The target is a MoaF-like domain-containing protein from the Terrabacteria group.

Target sequence: MTVFEKVRGKRVDVDYESGDHYVSDYLSESELRWNALSVVGEGEPSSEVDPYDAVALGEDVYMVNWIEEAGVVASQVADFGNSRVTTFLTWPEEGAHGGRGKMVLEGRLTLVG

Starting minibinder sequence: DEKRAQRALILLMRRARQRKMTAEEIREGLERIVAYFRDLISEAMIERLRRQLEGFIARLEAQ

Predicted structure:
């Protein structure tokens, strides 16, 4: 079962412990749209459709990876069974190790409908 | 708070490309982020965000 089949046209609500809040739409087996709903210090939402790759890590667990137009790379572990999400982000940053900044976000993940 | 400020900058960069913002508009966006976080993050973090933004603007203008 692919992640696209797992979500069955529902939206994936991602509420990070940091306060960042996203909703993802899986448009196909190869494209998703992320929608940033919480923008601290900025008043406007943003969204983008990006190609993704996904790998099933277990029955209800997927690794979902994509590269954004601004150079952000996201590698997300979506655990639908435990309603948990962990996301590794990188972005271009001169002076950082390997020329890239990085962070890990953790939170809750819910199918909504 | 420093992770929150970093993500706000990431979101600004995403929006800047999507809306084809000018360098002036992008810098104004960063100043709003800095104003929000001024008392919550270090001066060193503020300078780090500024360097990232200027690098981003330089890459946009080189295209």
């Amino acid at each position: 079962m692919t992640v696209f089949e797992k979500v069955r046209g529902k939206r994936v609500d991602v509420d990070y412990e940091s306060g960042d809040h996203y909703v993802s739409d899986y448009l196909s087996e190869s494209e998703l749209r992320w929608n940033a709903l919480s923008v601290v210090g900025e008043g406007e939402p943003s969204s983008e459709v990006d190609p993704y790759d996904a790998v099933a890590l277990g029955e209800d667990v997927y690794m979902v990876n994509w590269i954004e137009e601004a150079g952000v790379v996201a590698s997300q572990v979506a655990d639908f069974g435990n309603s948990r999400v962990t996301t590794f982000l990188t972005w271009p940053e001169e002076g950082a190790h390997g020329g890239r900044g990085k962070m890990v976000l953790e939170g809750r993940l819910t199918l909504v409908g | 708070d420093e992770k929150r400020a970093q993500r706000a900058l990431i979101l600004l960069m995403r929006r800047a490309r999507q809306r084809k913002m000018t360098a002036e508009e992008i810098r104004e966006g960063l100043e709003r982020i800095v104003a929000y976080f001024r008392d919550l993050i270090s001066e060193a973090m503020i300078e780090r965000l500024r360097r990232q933004l200027e690098g981003f603007i330089a890459r946009l203008e080189a295209q």

All structures and binding outcomes here are predictions from modeled complexes, not measurements.

We begin with G29K, in helix 2 of the binder, and its predicted effect is neutral. The binder cannot be placed reliably on the target with either glycine or lysine here, so there are no contacts to compare. The starting sequence remains our working design.

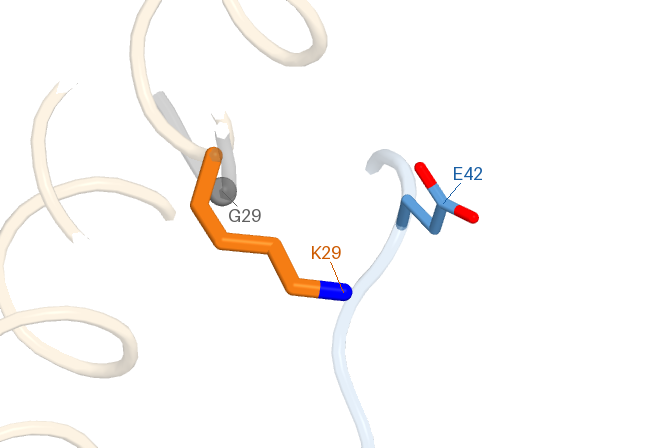
Binder mutation G29K near target E42, with the old residue in gray, the new one in orange and the target's in blue. These views use one predicted model apiece and draw its polar contacts as dashes; the text follows the consensus of the predictions, so the two can differ.

Q6F, in helix 1, scores about level with the working design. Trading a polar amide for an aromatic ring leaves the binder's placement as uncertain as before, and we keep the glutamine.

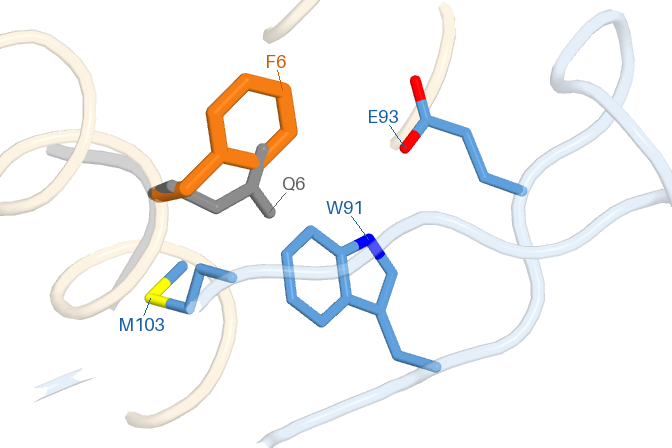
Q6F with target residues W91, E93 and M103.

L11N, also in helix 1, is computed to be favorable. The binder now takes up a defined position, with N11 resting against the target's loop residue V39. Asparagine is close to leucine in size, so a reasonable inference is that this spot prefers a compact polar group to a hydrophobic one. This mutant becomes the working design.

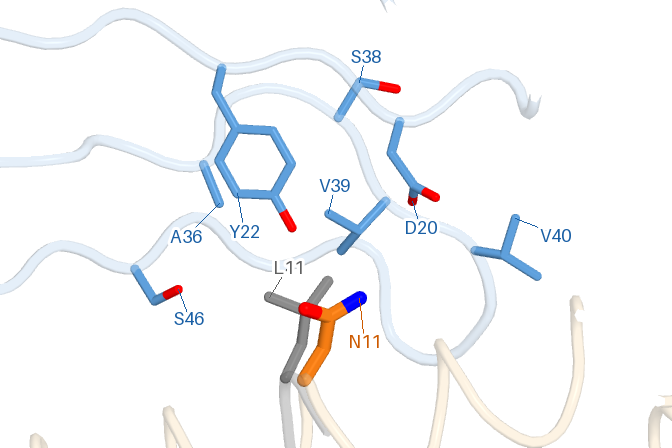
L11N among target residues including Y22, V39, V40 and S46.

One helical turn along, R15K is predicted to be harmless but no improvement. The arginine only brushes target E42, E44, P45 and S46. Lysine forms a salt bridge with E42 and lies against S46, while binder R17 gains a hydrogen bond to the backbone of target E69. These added contacts bring no net advantage, and R15 stays.

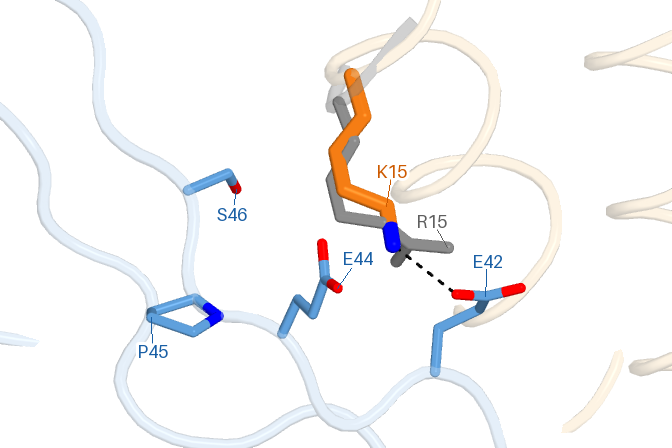
R15K beside target E42, E44, P45 and S46.

Pairing Q6Y in helix 1 with R59G in helix 3 gives a far poorer predicted binder. In the working design, Q6 sits against target W91 and M103, and R59 against target P92; the mutant has no dependable binding mode. Tyrosine may crowd its site, or glycine may cost a contact and loosen the helix, but we cannot separate the two.

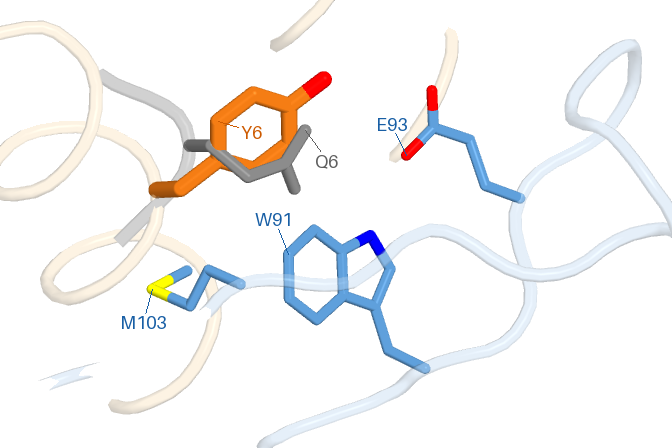
Q6Y with target W91, E93 and M103.

F56V, in helix 3, scores far below the working design. The phenylalanine contacts target A70, and with valine the complex becomes uncertain. A short, branched side chain probably cannot fill the space that the ring occupies.

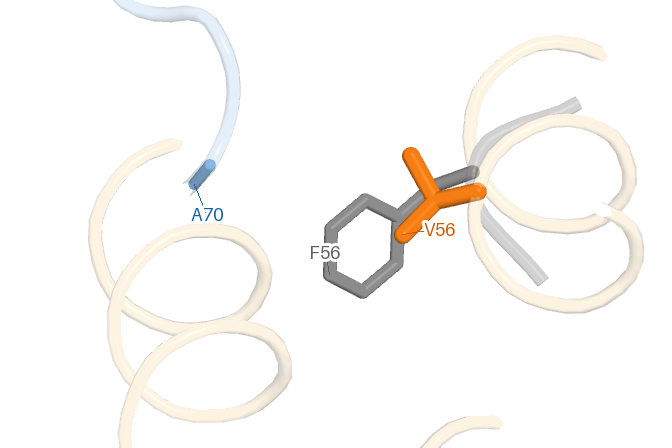
F56V near target A70, with the mutant laid onto the working design's pose.

Back in helix 1, R14M is computed to be unfavorable. The binder's arginine hydrogen-bonds to target Y22, lies against W34 and forms a salt bridge with E68, all on the target's strands. Methionine is long and flexible but lacks the charge and the hydrogen-bond donors, which may be why this mutant finds no clear seat on the target.

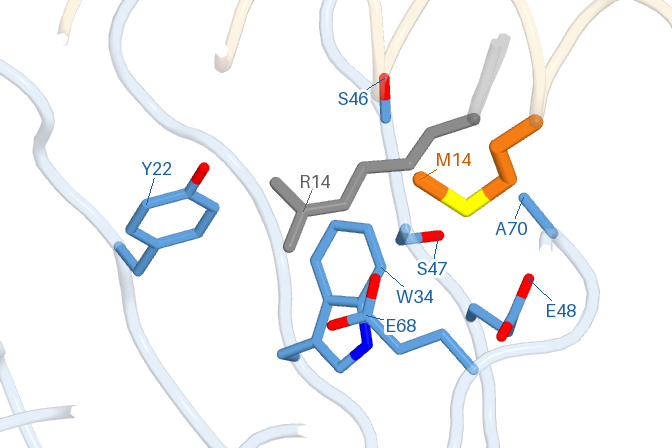
R14M among target residues including Y22, W34 and E68.

Now take R7D and I10L together, both in helix 1: the predicted effect is strongly negative. Binder R7 makes a salt bridge with target D20, hydrogen-bonds to the backbone of S18 and touches M103 and L105, while binder I10 meets target W91. The mutant cannot be positioned reliably. Repulsion between the new aspartate and D20 is a plausible cause, though the leucine could contribute.

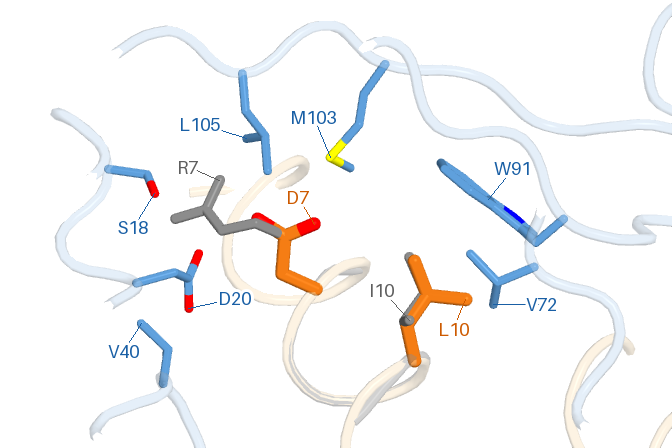
R7D and I10L overlaid on the working design's pose, near target S18, D20, W91, M103 and L105.

With R14Y we get a poorer predicted binder. Tyrosine fits against target W34, E68, A70 and V72 and hydrogen-bonds to E68. However, the salt bridge and the bond to target Y22 are gone, as is a hydrogen bond from binder Q18 to target E48. Broader packing apparently does not repay those polar losses.

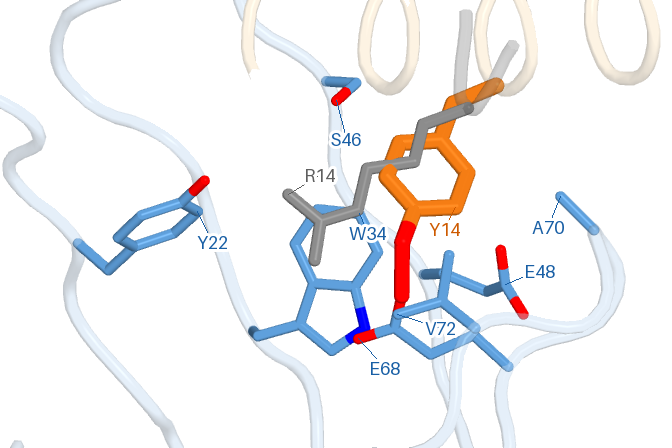
R14Y with target residues including Y22, W34, E68, A70 and V72.

N11I is predicted to be very harmful. Asparagine lies against target V39, whereas isoleucine leaves the binder without a well-defined position. Leucine does the same, which supports the idea that this site needs polarity even though its neighbor is a valine.

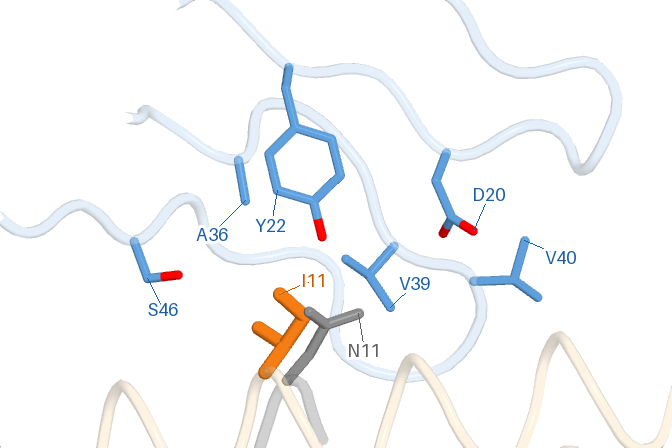
N11I near target residues including Y22, V39 and V40.

R14I scores below the working design. Isoleucine keeps the contact with target W34 but loses those with Y22 and E68. Elsewhere, binder R17 gains a hydrogen bond to the backbone of target E69, and binder Q18 loses its bond to target E48. Methionine, tyrosine and isoleucine all fall short, suggesting that arginine's charged tip is what matters.

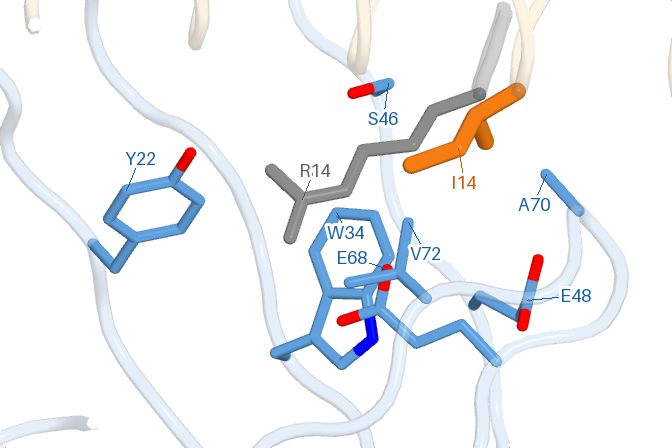
R14I facing target residues including Y22, W34 and E68.

Further along helix 1, R17V is computed to be highly favorable. Valine rests on the same target loop residues as arginine, E69 and A70. Meanwhile binder N11 gains a hydrogen bond to the backbone of target V40, and binder F37 loses contact with V40. The local contacts do not explain so large a gain; perhaps a compact, nonpolar side chain lets the helix settle better. We carry V17 forward alongside N11.

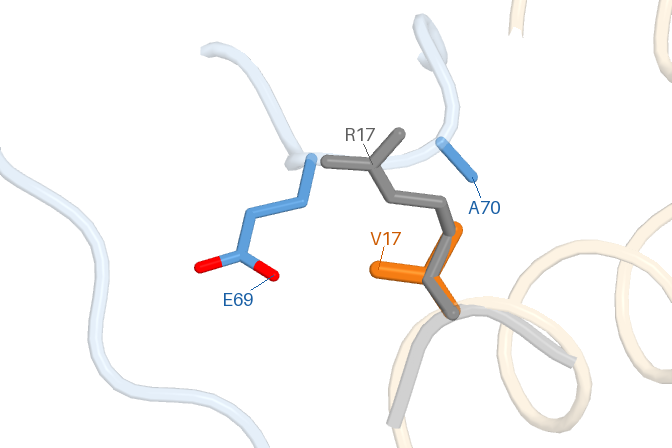
R17V against target E69 and A70.

On this background, the helix 1 pair R4L and N11W makes a much poorer predicted binder. R4 only grazes target V40, while N11 both touches target V39 and bonds to the V40 backbone. No trustworthy complex emerges for the mutant. The bulky tryptophan is the likelier culprit, but it is not tested alone.

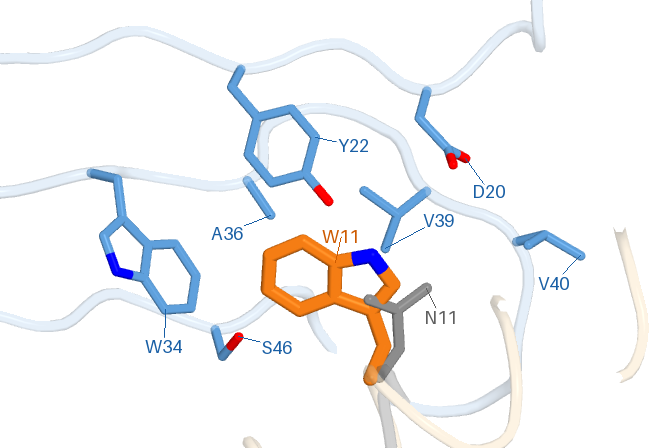
N11W superimposed on the working design's pose, near target residues including Y22, V39 and V40.

For R15Y, the predicted effect is sharply negative. In the current working design, R15 lies along target E42 and G43 and hydrogen-bonds to the E42 backbone. With tyrosine the binding mode is unresolved, possibly because a rigid ring cannot follow this acidic loop as a flexible, positive side chain can.

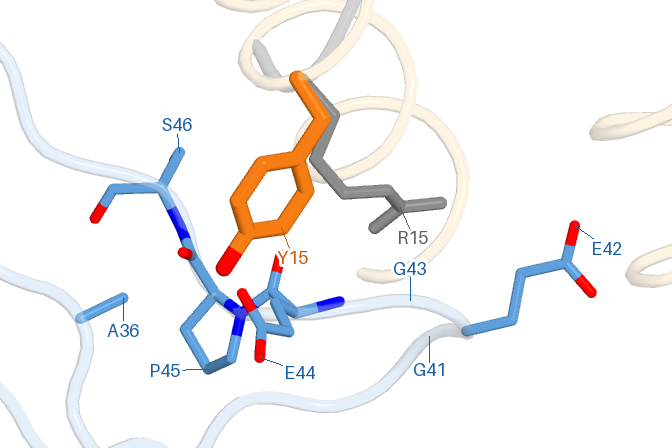
R15Y laid onto the working design's pose, beside target residues including E42, G43 and E44.

A8S in helix 1, combined with R51E in helix 3, scores far below the working design. Binder A8 sits against target V40, and binder R51 just reaches target E94; the mutant's placement is unreliable. Serine may spoil a small hydrophobic contact, and glutamate may be repelled by E94. Either or both could be responsible.

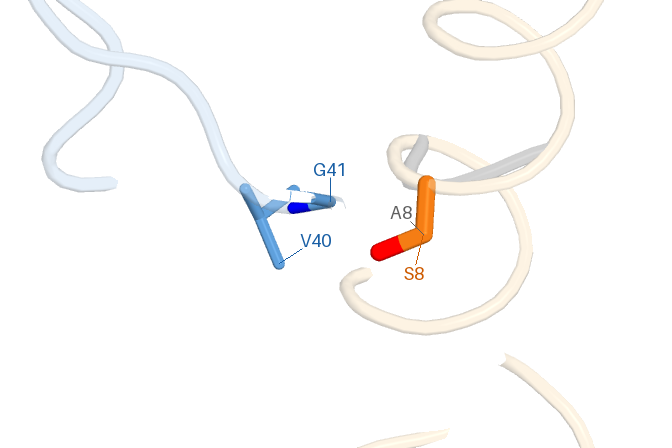
A8S overlaid on the working design's pose, next to target V40 and G41.

R7W is computed to be strongly unfavorable. Arginine supplies a salt bridge to target D20 and a contact with M103. Tryptophan instead hydrogen-bonds to D20 and lies against target D20, Y22, L89 and L105. Binder F37 regains target V40, but binder N11 loses its backbone bond there and binder F56 leaves target A70. So the ring gives up a charge pair and seems to shift the rest of the interface.

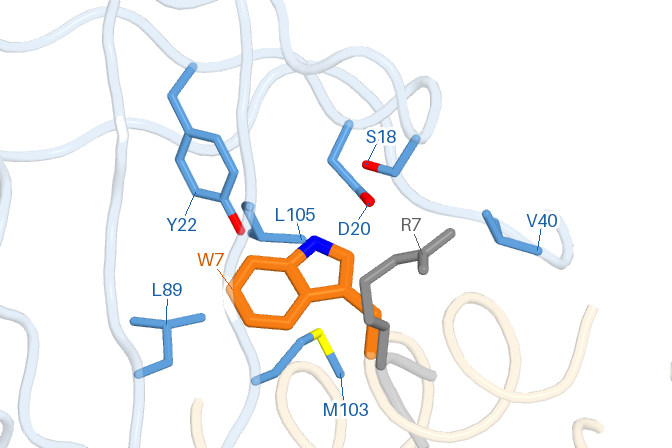
R7W among target residues including D20, Y22, L89, M103 and L105.

Two serines in helix 1, V17S and R19S, are predicted to be harmful. S17 still touches target E69 and A70, but S19 loses the arginine's packing and backbone hydrogen bond with target E44. Binder N11 switches its hydrogen bonding from the target's V40 backbone to the E44 backbone and S46, and binder R4 settles against V40. The cost could come from releasing the loop, from polarity at position 17, or both.

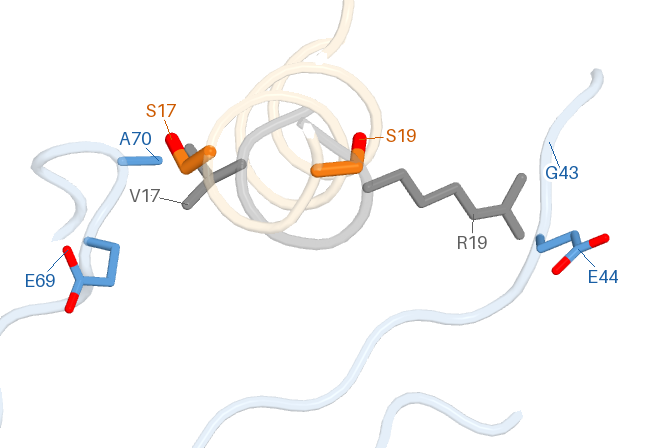
V17S and R19S with target G43, E44, E69 and A70.

Q18K in helix 1, together with L53A in helix 3, yields a better predicted binder. Q18 touches and hydrogen-bonds to target E48, whereas K18 merely skims target S47. Neither leucine nor alanine at binder position 53 makes a lasting target contact, but its neighbor Q52 gains a hydrogen bond to target E93. Lysine may suit the acidic surface, or alanine may let helix 3 adjust; the contacts do not settle which. Both mutations enter the working design.

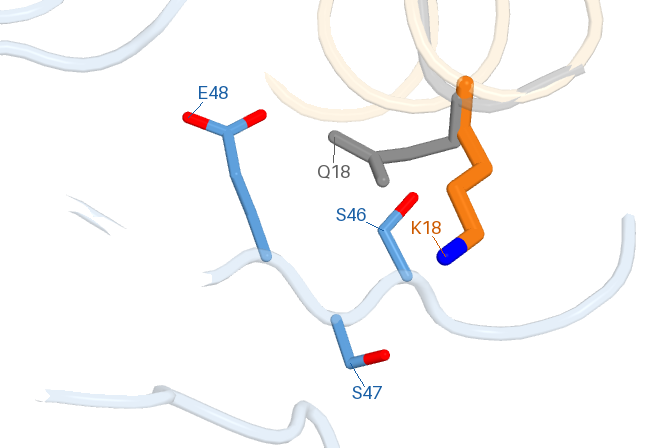
Q18K near target S46, S47 and E48.

The helix 1 mutant with R15H and V17N scores far below that working design. Histidine loses the arginine's backbone bond to target E42 and its contact with G43, only brushing E44 and P45. N17 keeps target A70 but not E69. Binder A8 and N11 lose their holds on target V40, and new contacts from binder R7, K18 and R48 to target Y22, E48 and E93, respectively, do not compensate. A loosened grip on the V40 loop is a likely explanation, though neither mutation is isolated.

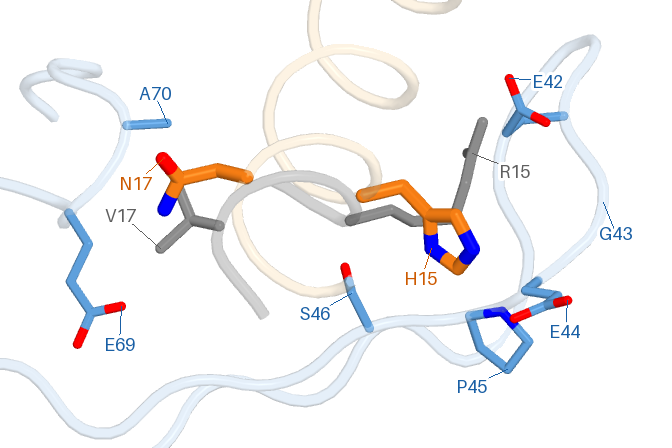
R15H and V17N with target residues including E42, G43, E69 and A70.

The best design overall therefore carries L11N, R17V, Q18K and L53A. It is a far better predicted binder than the start, and its interface is modeled with confidence.

Final sequence: DEKRAQRALINLMRRAVKRKMTAEEIREGLERIVAYFRDLISEAMIERLRRQAEGFIARLEAQ

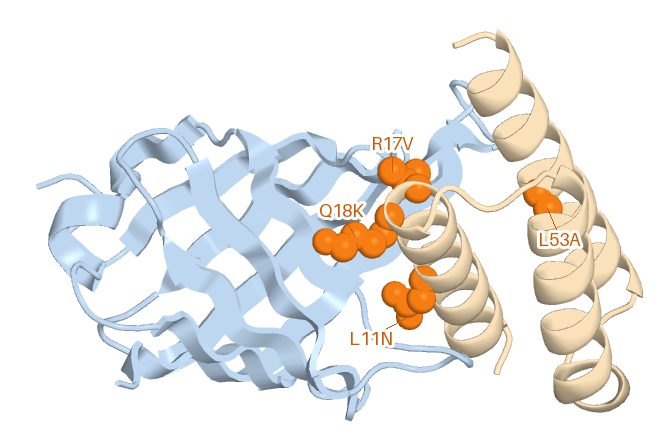
The whole final complex, with the target in pale blue, the binder in pale orange and side chains that differ from the start as orange spheres.

So what does this target want from a binder? The predictions favor an interface carried mainly by helix 1, with arginines at positions 7 and 14 pairing with target D20 and E68, and a flexible, positive residue at 15 following the loop at target E42. They favor compact side chains at the loop contacts: alanine at 8 against target V40, asparagine at 11 bonding to its backbone, and valine at 17 against target E69 and A70. Binder K3, Q6 and I10 cover the target's W91 and M103 patch.

The other helices support this in the model. Binder F56 offers a large ring to target A70, R32 and R48 form salt bridges with target E42 and E93, Q52 hydrogen-bonds to target W91 and E93, and R59 meets target P92. Binder K18 and A53 are favored as a pair.

The predictions argue against hydrophobic residues at 11, uncharged replacements at 7, 14 or 15, and shrinking 56 to valine. Less certainly, because the mutations come in pairs, they disfavor serine or asparagine at 17 and acidic residues facing the target's own. Added packing is not expected to make up for a lost salt bridge at target D20 or E68.